Researcher: The target is a HIT family protein from Pseudomonadota: MSEAVDCPLCDARGEHVLWRDRHCRVVFIPDPDYPGYCRVIWNDHIVELSDLIPEERTWLLEVVCATETALRELMRPDKINLASLGNQVPHLHWHVIPRHRDDAHFPQPIWGTRQREGRIRPGPEPDQIAVRLAQLNDRGGERRP

The starting design is a 65-residue minibinder: NVGYYQIEIDEKEELEQLLKEAKDAEEQLKAALKFAEEKGLEVWANVFKDEKGEKVFIANVWKKK

Here is the predicted structure of the unmutated complex.
Amino acid sequence: MSEAVDCPLCDARGEHVLWRDRHCRVVFIPDPDYPGYCRVIWNDHIVELSDLIPEERTWLLEVVCATETALRELMRPDKINLASLGNQVPHLHWHVIPRHRDDAHFPQPIWGTRQREGRIRPGPEPDQIAVRLAQLNDRGGERRP
Amino acid sequence: NVGYYQIEIDEKEELEQLLKEAKDAEEQLKAALKFAEEKGLEVWANVFKDEKGEKVFIANVWKKK
Repeated sequence: MSEAVDCPLCDARGEHVLWRDRHCRVVFIPDPDYPGYCRVIWNDHIVELSDLIPEERTWLLEVVCATETALRELMRPDKINLASLGNQVPHLHWHVIPRHRDDAHFPQPIWGTRQREGRIRPGPEPDQIAVRLAQLNDRGGERRP
Repeated sequence: NVGYYQIEIDEKEELEQLLKEAKDAEEQLKAALKFAEEKGLEVWANVFKDEKGEKVFIANVWKKK
């Protein structure tokens, strides 16, 4: 399995990284319709979740959950959407997206048919998310499967 | 100094001592980056502002593959 030369997630160029360790990173995604949108990206070019060994899968989901928890605390959304797709970029990553009933696509996924203009909300400052993700450093230092 | 760091290297105690001696988060960042360069380690480190405007040092340091 060779690294994809043109894979934008392998390059990590231009990313706004909120947290990173040797396995994965949390990246802030500016989107006017979806303030707080983040991606959790596996660092190495791995295509599918099941390509990871169990300990790596567990850690990846811990980072996803920490990201979700941070956004819930900061934004109190009606729901968090979690998705791992990869049809356009086949490099393992999870979307973490705060949803409100009056957002542009609710109840559709953000890639579906737009339902309305969507209420404009100020999002959390990226630094506020990063500071909350710091709790991962206590957990990671304590245990790693 | 207040910092959140995960250090996965044999030199853990040495780096922890440098981070404790640093005067503030900005000096912690400089120390972590310099240490990683000198020892040939991987590092991600930053200083962020919390909701009160206080600076918070966050870092992860690990061995190169």

Where does it sit?

Modeller: Its three strands face the target's Val17–Arg22 stretch, the helix from Asp127 to Leu136, and the loop that follows. Nothing here is measured in a lab: structures and outcomes alike are computer predictions. Each variant is compared with its parent, the best design so far.

Researcher: Following Gln6→Glu, Trp44→Ala and Ala59→Ile, how does the binder compare with the parent?

Modeller: It is predicted to bind far worse, with no reliable pose. Binder Trp44 lay across target Val17 through Arg20, and alanine cannot cover that surface. That is a plausible cause, though Gln6 and Ala59, both beside target Asn137, change too.

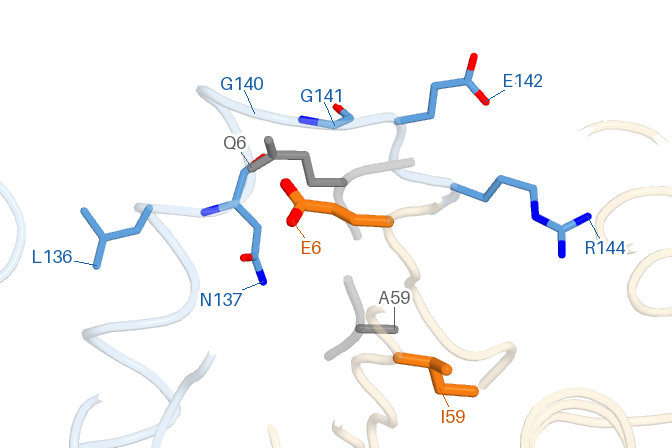
Gln6→Glu and Ala59→Ile near target Asn137 and Gly141, with old side chains gray, new ones orange and target residues blue. Here and below, any dashes link polar atoms that lie close in one sampled model; the text follows the consensus of the predictions, so the two can differ.

Researcher: Say we introduce Gln6→Tyr, Asn60→Gly and Trp62→Arg. Gain, loss or no real change?

Modeller: A large predicted loss, and the binder's placement becomes uncertain. Its Asn60 hydrogen-bonded to target Asn137 and the Arg20 backbone, while its Trp62 rested on target Asp21 and Arg22. Glycine has no side chain to bridge with, and arginine might repel that Arg22.

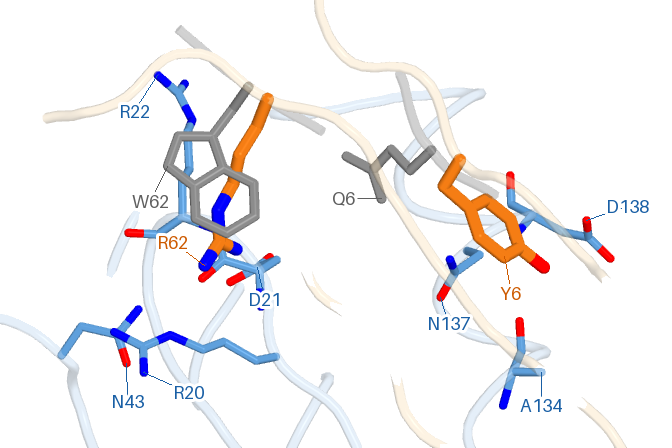
Gln6→Tyr and Trp62→Arg, overlaid on the parent's pose, near target Asp21, Arg22 and Asn137.

Researcher: What's the binding outcome of Phe48→His with Val56→Lys?

Modeller: A predicted reduction. Histidine hydrogen-bonds to target Asp127 but gives up phenylalanine's contact with target Leu18, and lysine loses valine's hold on target Val131. These greasy patches probably prefer nonpolar partners.

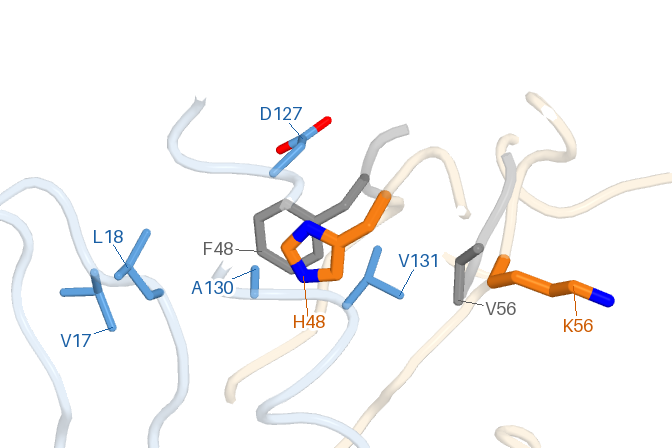
Phe48→His and Val56→Lys beside target Leu18, Asp127 and Val131.

Researcher: What happens to affinity with Asp50→Phe, Asn60→Val and Trp62→Gln?

Modeller: Predicted affinity falls sharply, leaving no dependable pose. Binder Asp50 touched target Val131, but I suspect the other two positions: valine cannot make asparagine's side-chain hydrogen bonds, and glutamine lacks tryptophan's broad face. Their effects aren't separated.

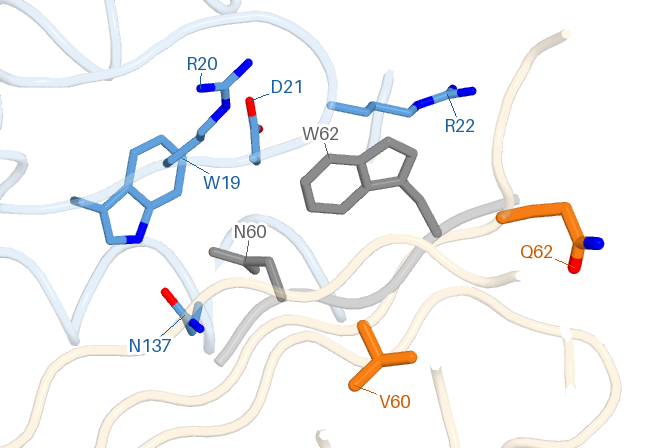
Asn60→Val and Trp62→Gln, overlaid on the parent's pose, near target Arg20, Asp21, Arg22 and Asn137.

Researcher: How does the binder compare after Tyr4→Phe and Glu51→Lys?

Modeller: It is expected to bind comparably. Phenylalanine keeps the contact with target Ala134 and the backbone bond to Asn137, so the hydroxyl seems dispensable here. Binder position 51 only grazes the target with either charge.

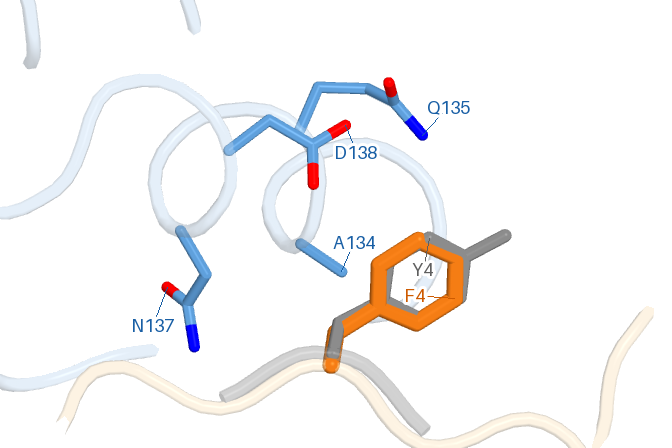
Tyr4→Phe beside target Ala134 and Asn137.

Researcher: Gln6→Leu with Glu51→His: gain, loss or neither?

Modeller: No real predicted change. Leucine still touches target Asn137 and trades Gly141 for Gly140 and Arg144, while histidine stays peripheral. Binder Tyr4 gains a contact with that Asn137 and Ala59 loses its backbone bond to it, perhaps an even exchange.

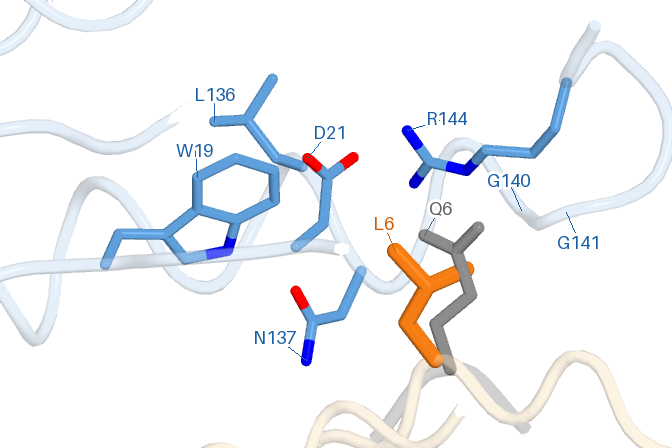
Gln6→Leu near target Asn137, Gly140 and Arg144.

Researcher: What comes of Gln6→Glu with Glu8→Met?

Modeller: No meaningful shift is predicted. The new glutamate leaves target Asn137 and Gly141 for Arg144. Methionine forfeits the salt bridges to target Arg22 and Arg144, which therefore look inessential. This also suggests Gln6→Glu alone wasn't behind the first variant's collapse.

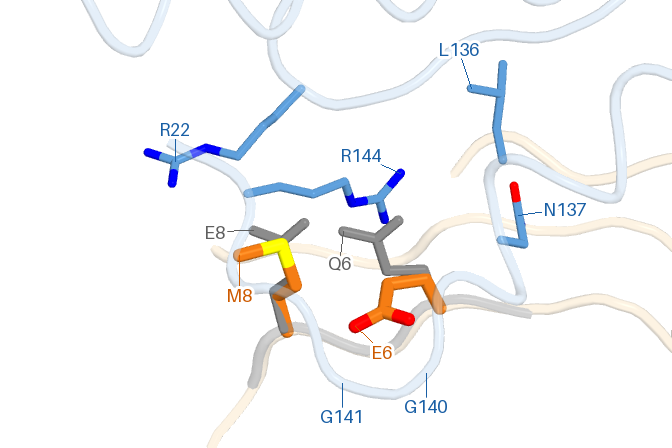
Gln6→Glu and Glu8→Met near target Arg22, Asn137 and Arg144.

Researcher: What happens to affinity with Glu51→Asp and Val56→Leu?

Modeller: Computed affinity holds steady. Aspartate gains a salt bridge to target Arg132, and leucine preserves the nonpolar contact with target Val131, though binder Asp50 loses its own. An extra charge pair needn't bring a net benefit.

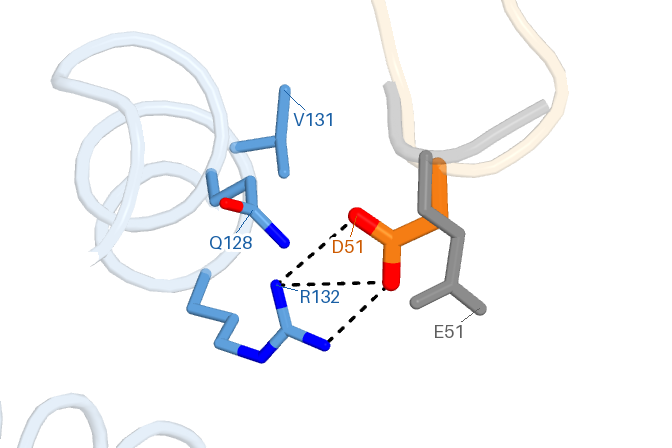
Glu51→Asp near target Gln128 and Arg132.

Researcher: Following Gln6→Asn and Ile58→Val, how does binding compare?

Modeller: It is predicted to be better, and this variant becomes the parent. Each side chain is one carbon smaller. Asparagine keeps target Asn137 but releases Gly141, valine still meets target Ala134, and binder Tyr4 now reaches target Gln135. The sheet may sit more snugly, though neither substitution can take sole credit.

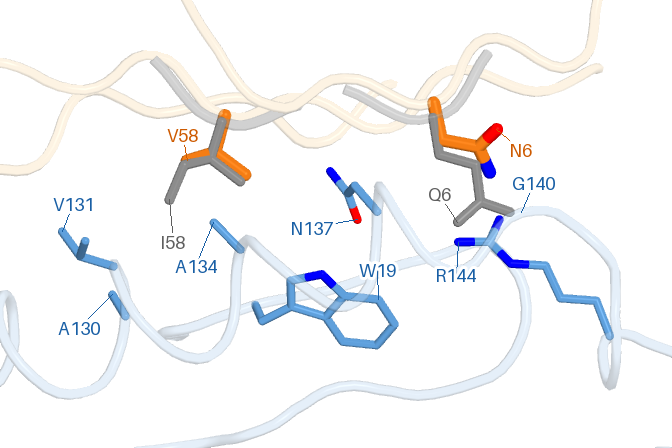
Gln6→Asn and Ile58→Val near target Ala134 and Asn137.

Researcher: Say we make Tyr5→Glu, Trp44→Arg and Phe48→Gln. Gain, loss or no change?

Modeller: A large predicted loss, without a trustworthy pose. Binder Tyr5 only brushed the target, but Trp44 covered target Val17 through Arg20, and Phe48 lay against target Asp127 and Ala130. Flexible polar chains are probably poor stand-ins for those two rings.

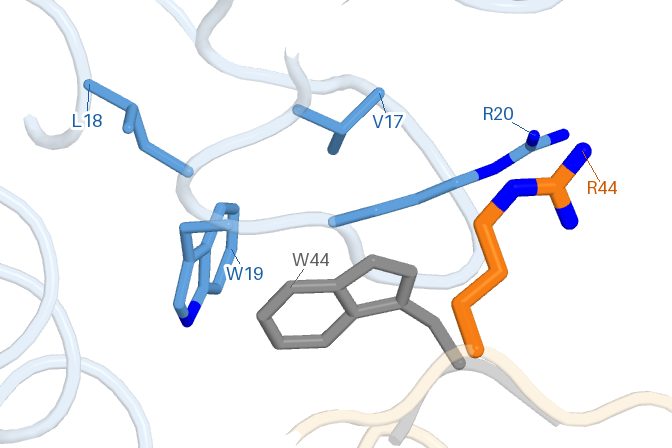
Trp44→Arg, overlaid on the parent's pose, beside target Val17, Leu18, Trp19 and Arg20.

Researcher: What's the outcome of Gly3→Ala, Leu29→Lys and Ala32→Val?

Modeller: A predicted improvement, so all three are carried forward. Binder Ala3 pairs backbone to backbone with target Gly140, where glycine had no stable contact, and Tyr5 pairs likewise with target Asp138. Binder Tyr4 trades its backbone bond to target Asn137 for packing against Asn137 and Arg139. Alanine may steady the strand, being less flexible than glycine. The other two lie in a binder helix without lasting target contact, but could help indirectly.

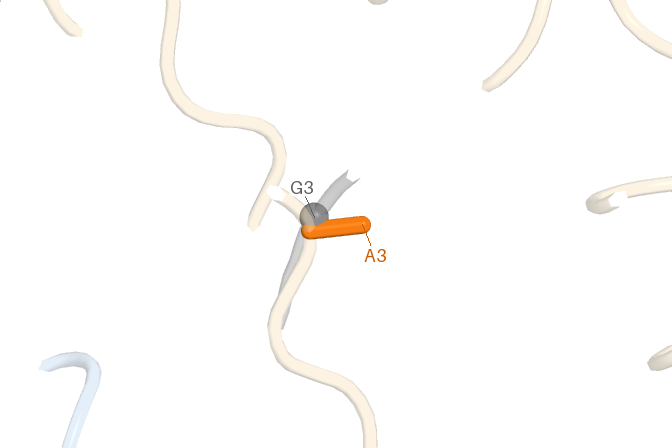
Gly3→Ala, with no target residue close enough to be drawn.

Researcher: What does affinity do with Tyr4→Leu and Glu8→Leu?

Modeller: Predicted affinity falls. Binder Leu4 keeps target Ala134 but misses Gln135 and Arg139, and the backbone pairing with target Asp138 and Gly140 disappears. Binder Leu8 touches target Arg22 without the salt bridge. Since an earlier parent tolerated losing that bridge, I suspect the missing ring.

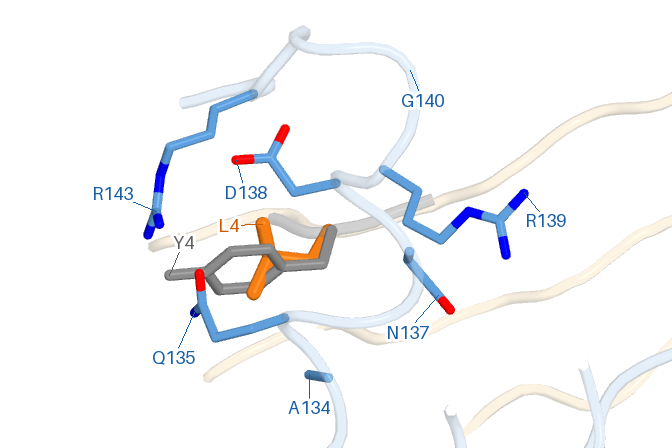
Tyr4→Leu near target Ala134, Gln135 and Arg139.

Researcher: How does the binder compare after Tyr5→Phe and Asn6→Gln?

Modeller: It is expected to bind worse. Binder Asn6 had been hydrogen-bonding to the backbone of target Asp138, which the longer glutamine doesn't do. Phenylalanine loses tyrosine's contacts with target Asp138 and Gly140, and binder Ala3 lets go too. Even conservative substitutions can apparently upset this pairing.

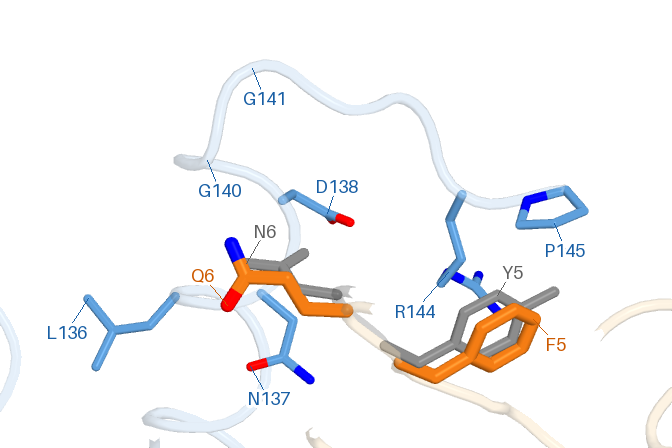
Tyr5→Phe and Asn6→Gln near target Asn137, Asp138 and Gly140.

Researcher: Tyr4→Thr with Trp62→Phe: gain, loss or neither?

Modeller: A predicted loss. Phenylalanine retains tryptophan's contacts with target Asp21 and Arg22. Threonine hydrogen-bonds to target Asp138 but no longer reaches Gln135 or Arg139, and binder Ala3 and Tyr5 come unpaired from the target loop. That points toward binder position 4, without isolating it.

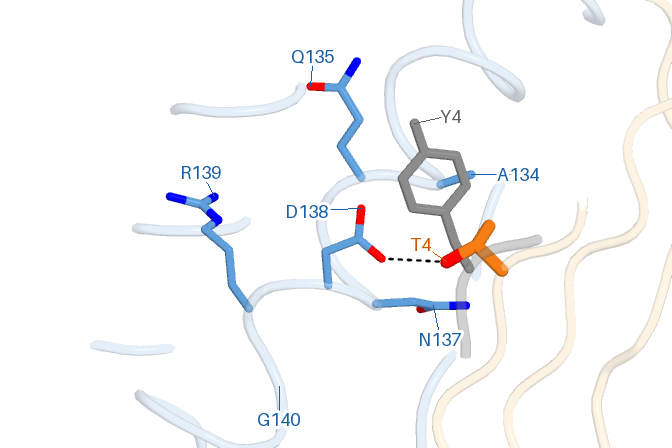
Tyr4→Thr near target Ala134, Asp138 and Arg139.

Researcher: What's the binding outcome of Tyr4→Arg and Trp62→Glu?

Modeller: A predicted reduction. Arginine forms a salt bridge with target Asp138, and glutamate forms one with target Arg22, though it sits near the like-charged Asp21. Both rings are gone and the loop pairing is lost again, which the new bridges seemingly cannot offset.

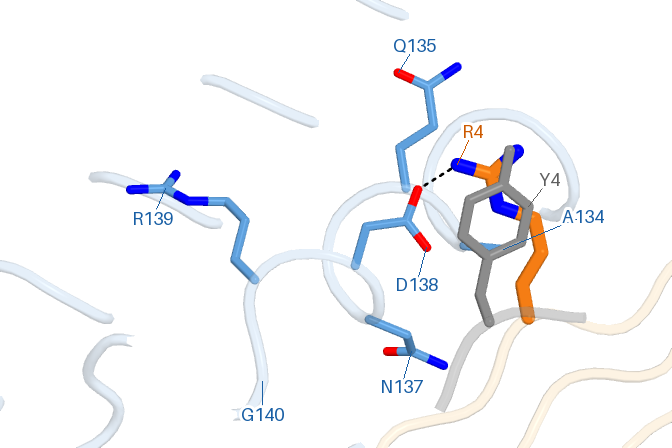
Tyr4→Arg near target Ala134, Asp138 and Arg139.

Researcher: What happens to affinity with Glu51→Val, Val56→Ile and Val58→Gln?

Modeller: Computed affinity falls. In this parent, binder Glu51 bonds to target Gln128 and Arg132, and valine loses both bonds. Isoleucine still touches target Val131. Glutamine keeps target Ala134 and bonds to the Ala130 backbone, but puts a polar group on a nonpolar patch. Binder Lys49 and Asp50 also lose contacts with the target helix, suggesting a looser fit.

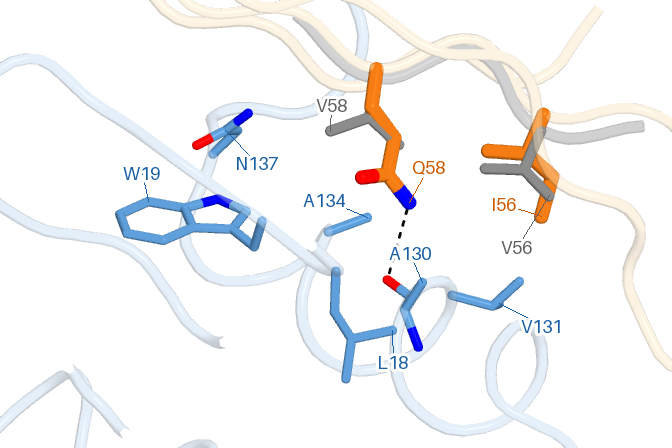
Val56→Ile and Val58→Gln near target Ala130, Val131 and Ala134.

Researcher: Which design is best overall?

Modeller: The one carrying Gly3→Ala, Gln6→Asn, Leu29→Lys, Ala32→Val and Ile58→Val. It has a confidently modelled interface and is predicted to bind far better than the start: NVAYYNIEIDEKEELEQLLKEAKDAEEQKKAVLKFAEEKGLEVWANVFKDEKGEKVFVANVWKKK

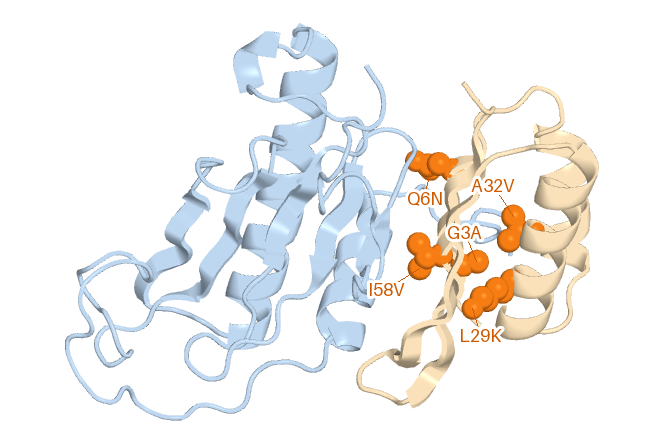
The final complex, with the target pale blue, the binder pale orange and side chains that differ from the start as orange spheres.

Researcher: What does this target want from a binder?

Modeller: The predictions favor aromatic rings at binder positions 44, 48 and 62, covering target Val17–Arg22, Asp127 and Ala130. They favor compact nonpolar side chains at 56 and 58, against target Val131 and Ala134, and Asn60 linking target Arg20 to Asn137. Along the target's Asn137–Gly140 loop, they favor the binder's Ala3, Tyr4, Tyr5 and Asn6, which together provide backbone pairing and aromatic packing.

Binder positions 8 and 51 appear more forgiving, at least in the starting design. The predictions argue against swapping interface rings for small or polar side chains, removing Asn60's amide, or trading the loop pairing for salt bridges. Because substitutions always came in groups, each single-position preference remains an inference.